Mutating a minibinder against a phage tail assembly protein

The binder covers a surface of the phage tail assembly protein where an exposed strand edge runs beside a largely nonpolar helix face, with charged residues from the start of the chain at the rim.

Target sequence: MKELELKKPITAHGETLSVLEFDEPSGKDVRELGYPYQMNQDESVRLLAHVVSKYIVRLAKVPQSSVDQMSPADLNAAAWLVAGFFLQA

Starting minibinder, 69 residues: QTIVELFRLAIRLDDENPEEGLRRFEEQADRHGLPHIPKRFARPYIRLRDAKDPEEFRAAIREVREALQ

The predicted pose of the binder on its target:
């Protein structure tokens, strides 16, 4: 489990959250949601915000409307956190 | 490029003040966003962002140094 401290609090389940807690994705999550990154032709790793958003909903157990409240900086931090489940050895 | 600048900043901060370096690095990384970076830098960058304390930060710095070679 990983935690992300949010710079900008969000609302989920009627509560204000300043921290998101992420469970590890399962093989089923990957099959249903896909990979949260893409390897480009210049060998860069590009984060896919629309896929990352689905992983935040699934792994941090918040509604999509809560993810929509996230600042771009917090969303980017969450994206790298989620990508870390796939790109760390 | 922005990722290389962040990596060099991380190295300098760790050398100067390990306790503060982790916090200041995190602040600067958040400001830049970095929706994509070169593949060889992805793992070191993730390790820097995942570091919870100065010891983990310093361990990640060792990978950063290798990646910049």

The binder's P35, I37 and K39 form backbone hydrogen bonds with the target strand at L47, V45 and E43. Its third helix lies against the target helix around W80. All structures and effects described here come from computational prediction, and none has been measured. Each variant is made from the best design so far, called the template, and compared with it. Mutations are always in the binder.

Variant 1. H36, in the binder's short strand, rests against target R46. What does H36E do?

Result: Predicted affinity decreases sharply, and no reliable complex emerges. Although glutamate could in principle pair with arginine, a negative charge seems poorly suited to this spot.

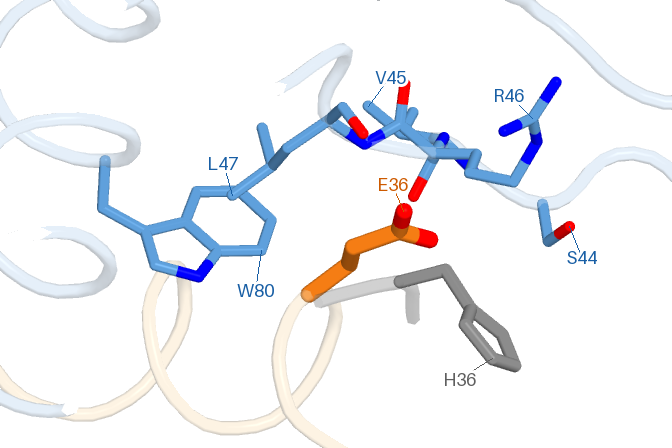
H36E overlaid on the template's pose, with the old side chain gray, the new one orange, and target residues S44 to L47 and W80 blue. These views use one predicted model apiece and draw its polar contacts as dashes; the discussion ignores those that don't recur across predictions.

Variant 2. The backbone of loop residue L34 hydrogen bonds to target W80. How does L34P fare?

Result: It underperforms in silico, and the binder's placement becomes uncertain. Proline restricts the backbone and may distort the loop where it meets W80.

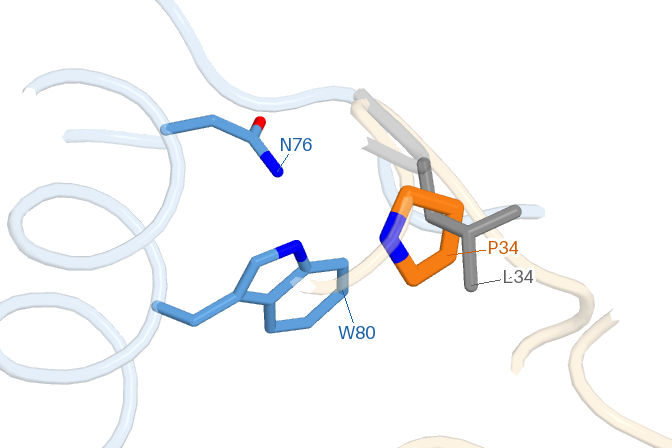
L34P beside target N76 and W80.

Variant 3. A42, in the third helix, only grazes target V45. What follows from the larger side chain of A42I?

Result: Computed binding goes down, with no dependable pose to inspect. The light contact may conceal a tight space that cannot take a branched side chain.

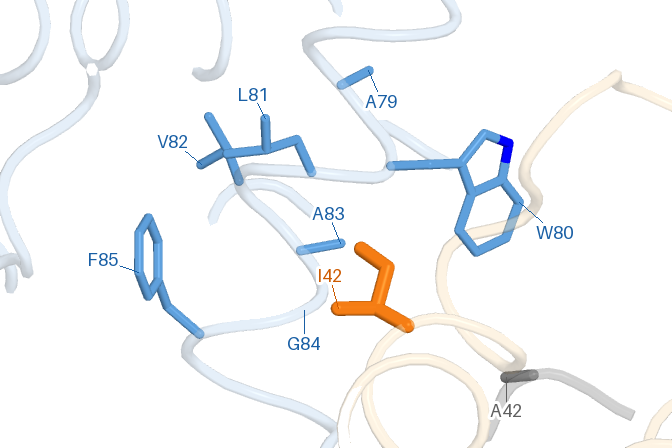
A42I overlaid on the template's pose, near target residues A79 to F85.

Variant 4. L34K puts a positive charge on the loop residue whose backbone bonds to target W80. What is the effect?

Result: The mutation is expected to reduce affinity greatly, and the complex is left poorly defined. Lysine can offer the same backbone bond, so leucine's nonpolar side chain probably matters too, perhaps by holding the loop in shape.

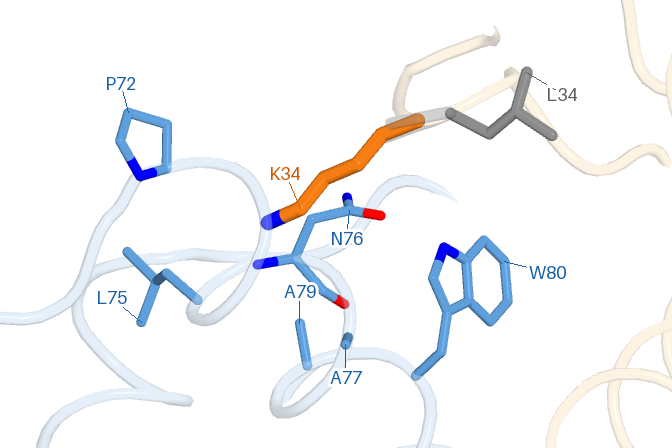
L34K overlaid on the template's pose, near target P72, N76 and W80.

Variant 5. L34 bonds to target W80, R43 brushes target L87 and A89, and D50 forms a salt bridge with target K2 and a hydrogen bond with Q88. What happens with L34I, R43N and D50A together?

Result: The combination is computed to be unfavorable and yields no trustworthy pose. Altered loop packing or removal of the salt bridge could contribute, but their effects cannot be separated.

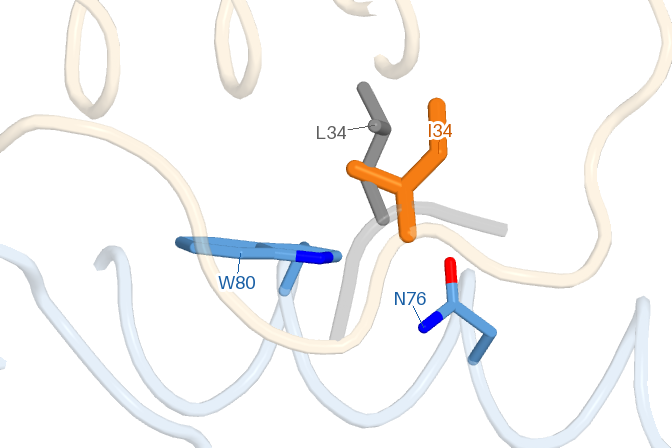
L34I beside target N76 and W80.

Variant 6. H36 lies against target R46, while in the third helix R47 skims target Q88 and D50 engages K2 and Q88. How does a variant with H36V, R47S and D50Q compare?

Result: Computed binding goes down steeply, and the binder finds no clear position. Valine removes a polar group from the strand and glutamine cannot form a salt bridge, but no single mutation can be blamed.

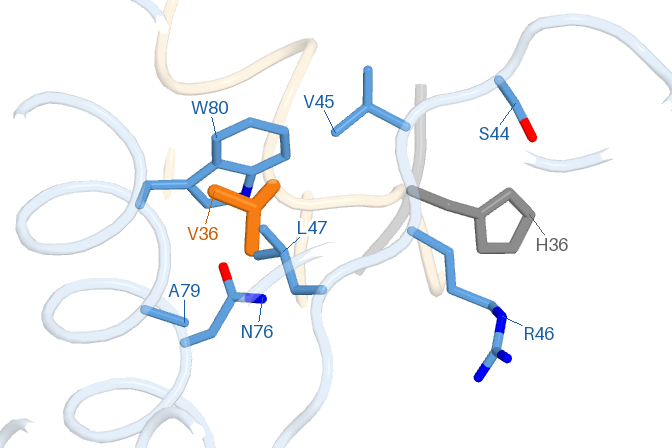
H36V overlaid on the template's pose, near target residues S44 to L47 and W80.

Variant 7. In the third helix, Y45 contacts target W80, I46 nestles among W80, G84, L87 and Q88, and R47 just reaches Q88. What do Y45F, I46K and R47D do together?

Result: Predicted affinity decreases greatly, without a credible complex. Placing lysine against a mostly nonpolar patch is a plausible cause, though the other mutations may share responsibility.

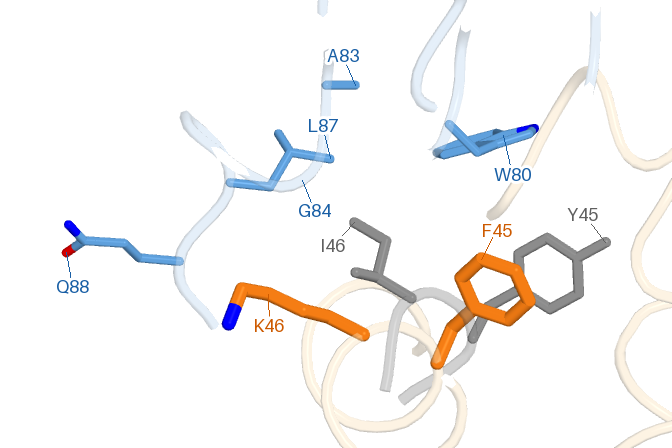
I46K and Y45F against target W80, A83, G84, L87 and Q88.

Variant 8. Loop residue G33 bonds through its backbone to target N76, R43 lightly meets target L87 and A89, and R49 in the third helix leans on target A77 and W80. What comes of G33A, R43A and R49A?

Result: This variant underperforms in silico, and its docking is uncertain. Shortening R49 may cost contact with the target helix, although that mutation is not isolated here.

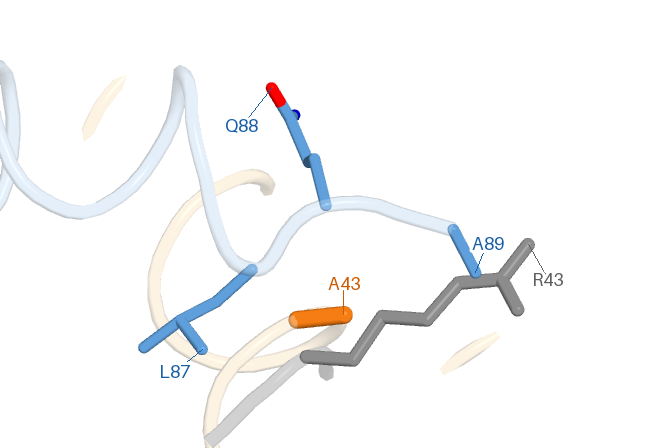
R43A near target L87, Q88 and A89.

Variant 9. A42L puts leucine, which generally suits helices, where alanine grazes target V45. How does it fare?

Result: It is computed to be strongly unfavorable, with no settled pose. Both leucine and isoleucine do worse than alanine, suggesting that size is the difficulty.

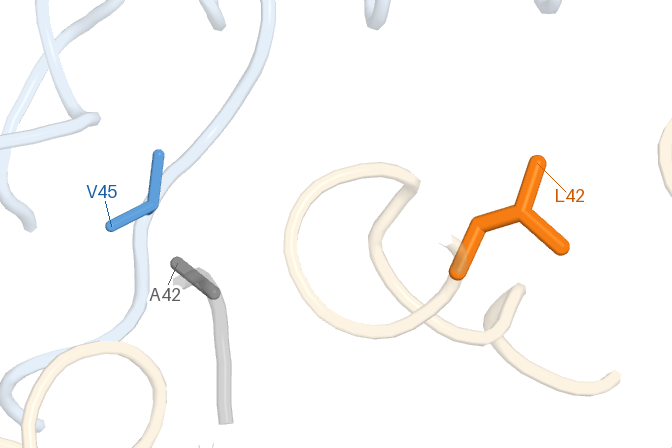
A42L overlaid on the template's pose, beside target V45.

Variant 10. P35, just before the binder's strand, shares a backbone hydrogen bond with target L47. What does P35T do?

Result: Predicted affinity increases greatly, and this variant becomes the template. T35 keeps the bond to L47. Binder D30 now touches target A73, the L34 backbone bonds to target N76, and H36 bonds to target S44, while I46 loses contact with target Q88. Releasing proline's constraint may let the loop and strand settle more closely onto the target.

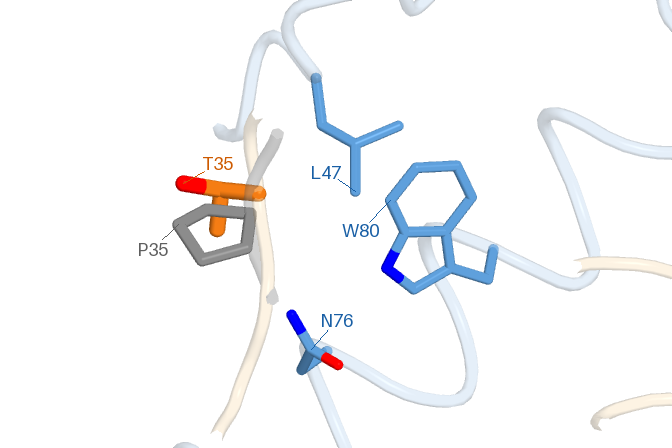
P35T with target L47, N76 and W80.

Variant 11. In this template, R49 hydrogen bonds to target N76 and rests on A77. What is the effect of R49M?

Result: Computed binding goes down markedly, and the binder is no longer placed reliably. Methionine is long but lacks arginine's charge and hydrogen bond donors, which suggests that the polar tip matters.

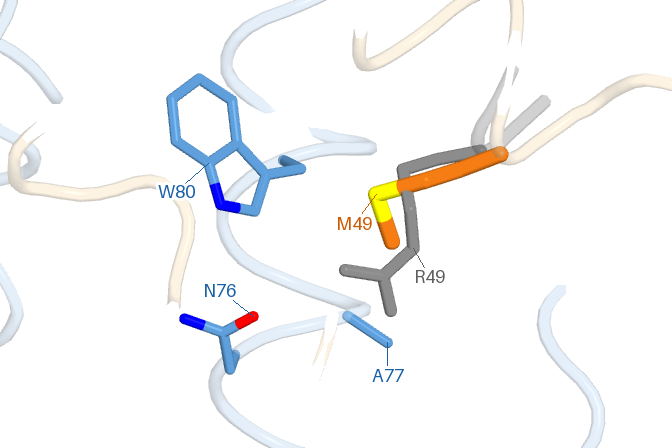
R49M overlaid on the template's pose, near target N76, A77 and W80.

Variant 12. H36 now hydrogen bonds to target S44 as well as lying against R46. How does H36N compare?

Result: Predicted affinity is about the same, so the template keeps histidine. Asparagine preserves both contacts, implying that a neutral polar side chain can serve here without a ring.

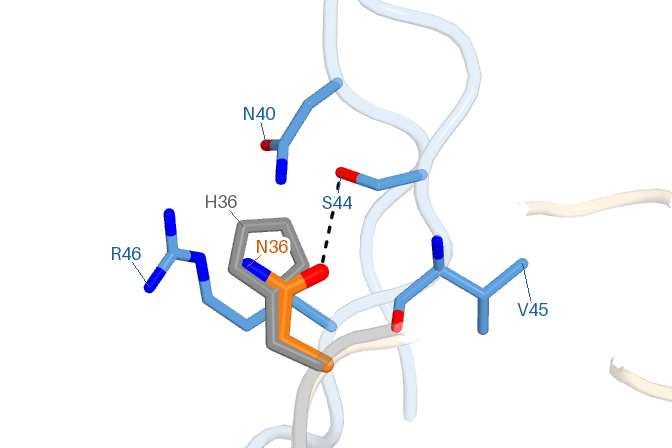
H36N with target N40, S44, V45 and R46.

Variant 13. I46 fits against target W80, G84 and L87. What happens with I46L, which moves the side chain's branch point?

Result: It is expected to reduce affinity substantially. Leucine keeps those neighbors and reaches target Q88, as does a hydrogen bond from binder D50, while binder K52 loses its bond to the backbone of target E3. These contacts do not readily explain so large a drop, though the patch may prefer isoleucine's shape.

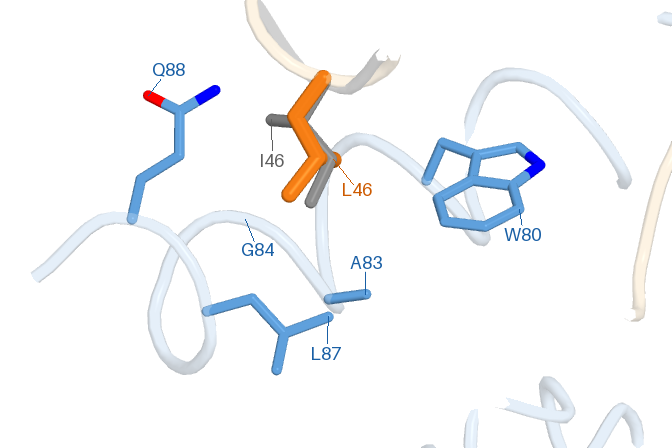
I46L against target W80, A83, G84, L87 and Q88.

Variant 14. R47 has no lasting contact with the target in this template. What does the charge-preserving R47K do?

Result: Computed binding is essentially unchanged, and the mutation is not kept. Lysine also finds no steady partner, which probably explains the tolerance. Elsewhere, H36 gains a bond to target N40, I46 and D50 reach target Q88, and K39 loses its packing against target E43.

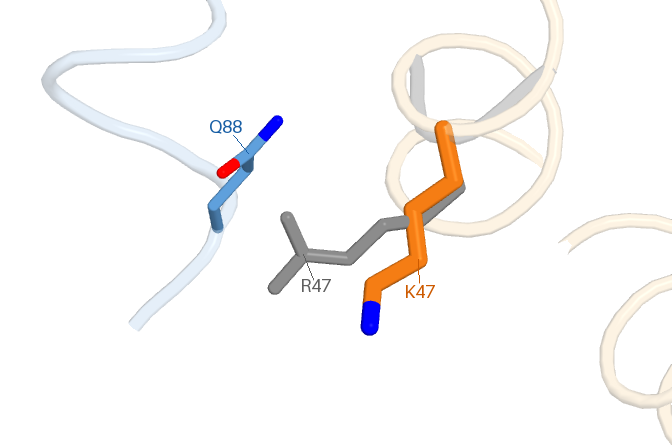
R47K near target Q88.

Variant 15. D50, late in the third helix, forms a salt bridge with target K2. How does D50L fare?

Result: It underperforms badly in silico and gives no convincing pose. In this template, losing the charge pair may leave too little to hold the binder in position.

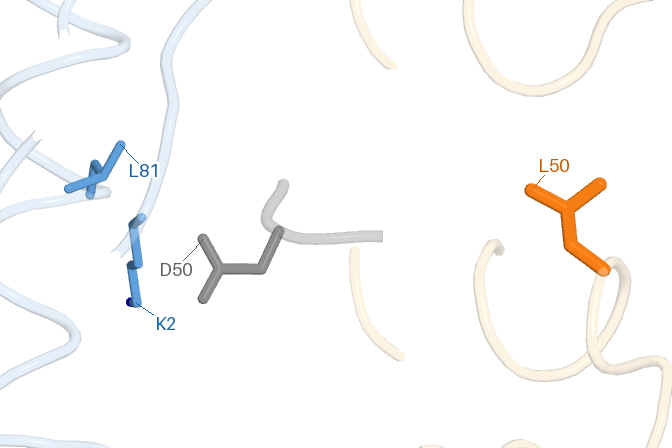
D50L overlaid on the template's pose, near target K2 and L81.

Variant 16. G33 meets the target through a backbone hydrogen bond to N76. What follows from giving it a side chain with G33Q?

Result: Computed binding goes up, and G33Q joins P35T in the template. Glutamine retains the backbone bond and lies across target P72, A73 and N76. Binder H36 also gains a bond to target N40, and I46 touches target Q88. The benefit probably comes from covering helix surface that glycine leaves open.

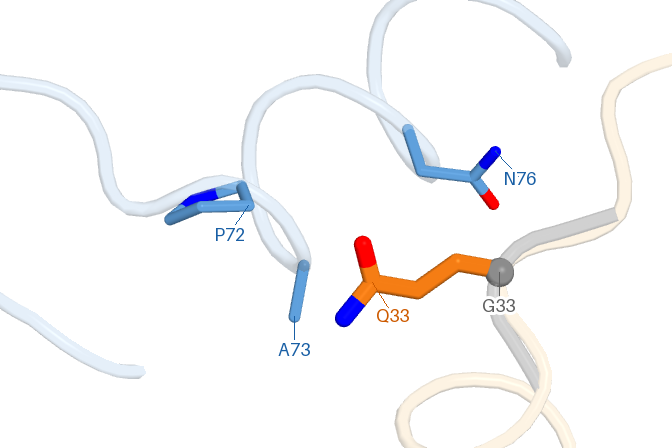
G33Q with target P72, A73 and N76.

Variant 17. K39, at the start of the third helix, contacts target M39, E43 and V45 and shares a backbone bond with E43. What does K39V do?

Result: Predicted affinity holds roughly level, and the template stays. Valine keeps the backbone bond and touches target E43, S44 and V45, but not M39. Binder R49 gains contact with target W80 and D50 bonds to target Q88, while D30 leaves target A73. Lysine's charge appears dispensable here.

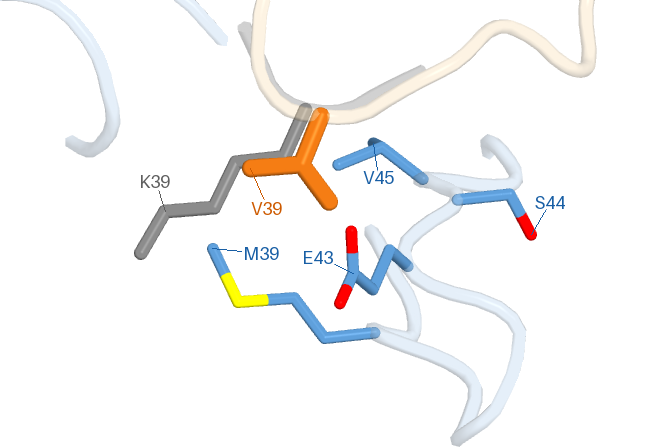
K39V with target M39, E43, S44 and V45.

Variant 18. K39 lies against target M39, E43 and V45, R43 brushes target L87 and Q88, and D50 pairs with target K2. What happens with K39L, R43P and D50L together?

Result: The variant outperforms the template in silico and replaces it. L39 packs against target M39 and V45 and keeps the backbone bond to E43. P43 only grazes target L87, and L50 trades the salt bridge for contact with target L81. Better nonpolar packing may account for the gain, but no mutation can take sole credit. Since D50L alone is strongly unfavorable in the earlier template, its effect seems to depend on its companions or on Q33.

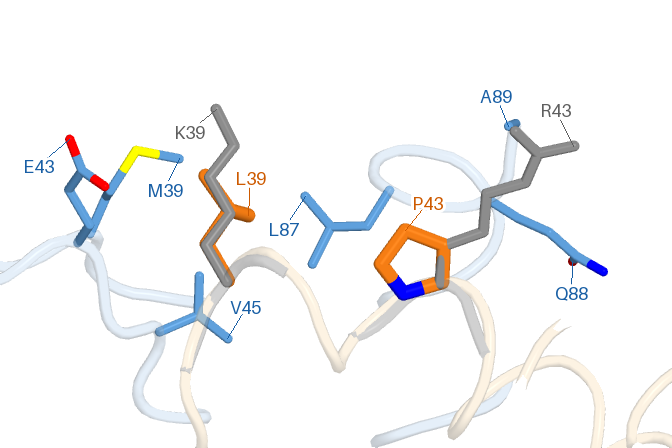
K39L and R43P with target M39, E43, V45, L87, Q88 and A89.

The best design overall is variant 18, which carries G33Q, P35T, K39L, R43P and D50L. Its predicted affinity is far above that of the starting design, and its interface is modelled with confidence.

Final sequence: QTIVELFRLAIRLDDENPEEGLRRFEEQADRHQLTHIPLRFAPPYIRLRLAKDPEEFRAAIREVREALQ

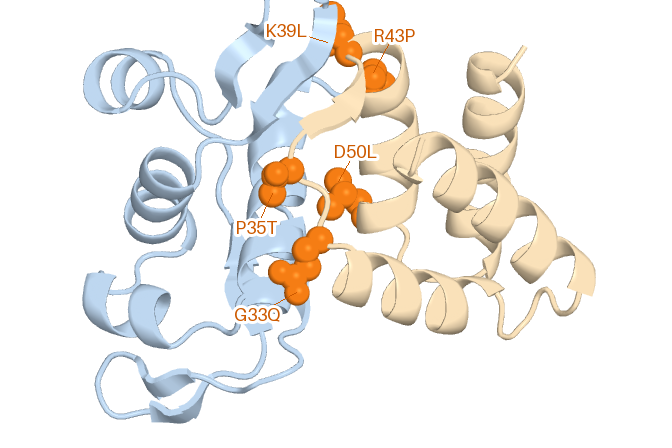
The final complex, with the target pale blue, the binder pale orange and the side chains that differ from the start as orange spheres.

Along the target's strand edge, the predictions favor backbone pairing from binder positions 35, 37 and 39 to L47, V45 and E43. Threonine is much preferred to proline at 35, and position 36 suits a hydrogen-bonding side chain such as histidine or asparagine. Position 39 accepts lysine, valine or leucine, each offering a nonpolar stretch to target V45. In the preceding loop, the favored residues are glutamine at 33, covering target P72, A73 and N76, and leucine at 34.

On the target helix, the predictions favor surrounding W80 with binder I37, Y45 and I46, and keeping arginine at 49 to reach target N76. At the rim, binder D30 pairs with target K7, while position 50 can use either aspartate against target K2 or, in the final combination, leucine against L81. They argue against bulky residues at 42, glutamate at 36, proline or lysine at 34, methionine at 49, and even the modest exchange of isoleucine for leucine at 46.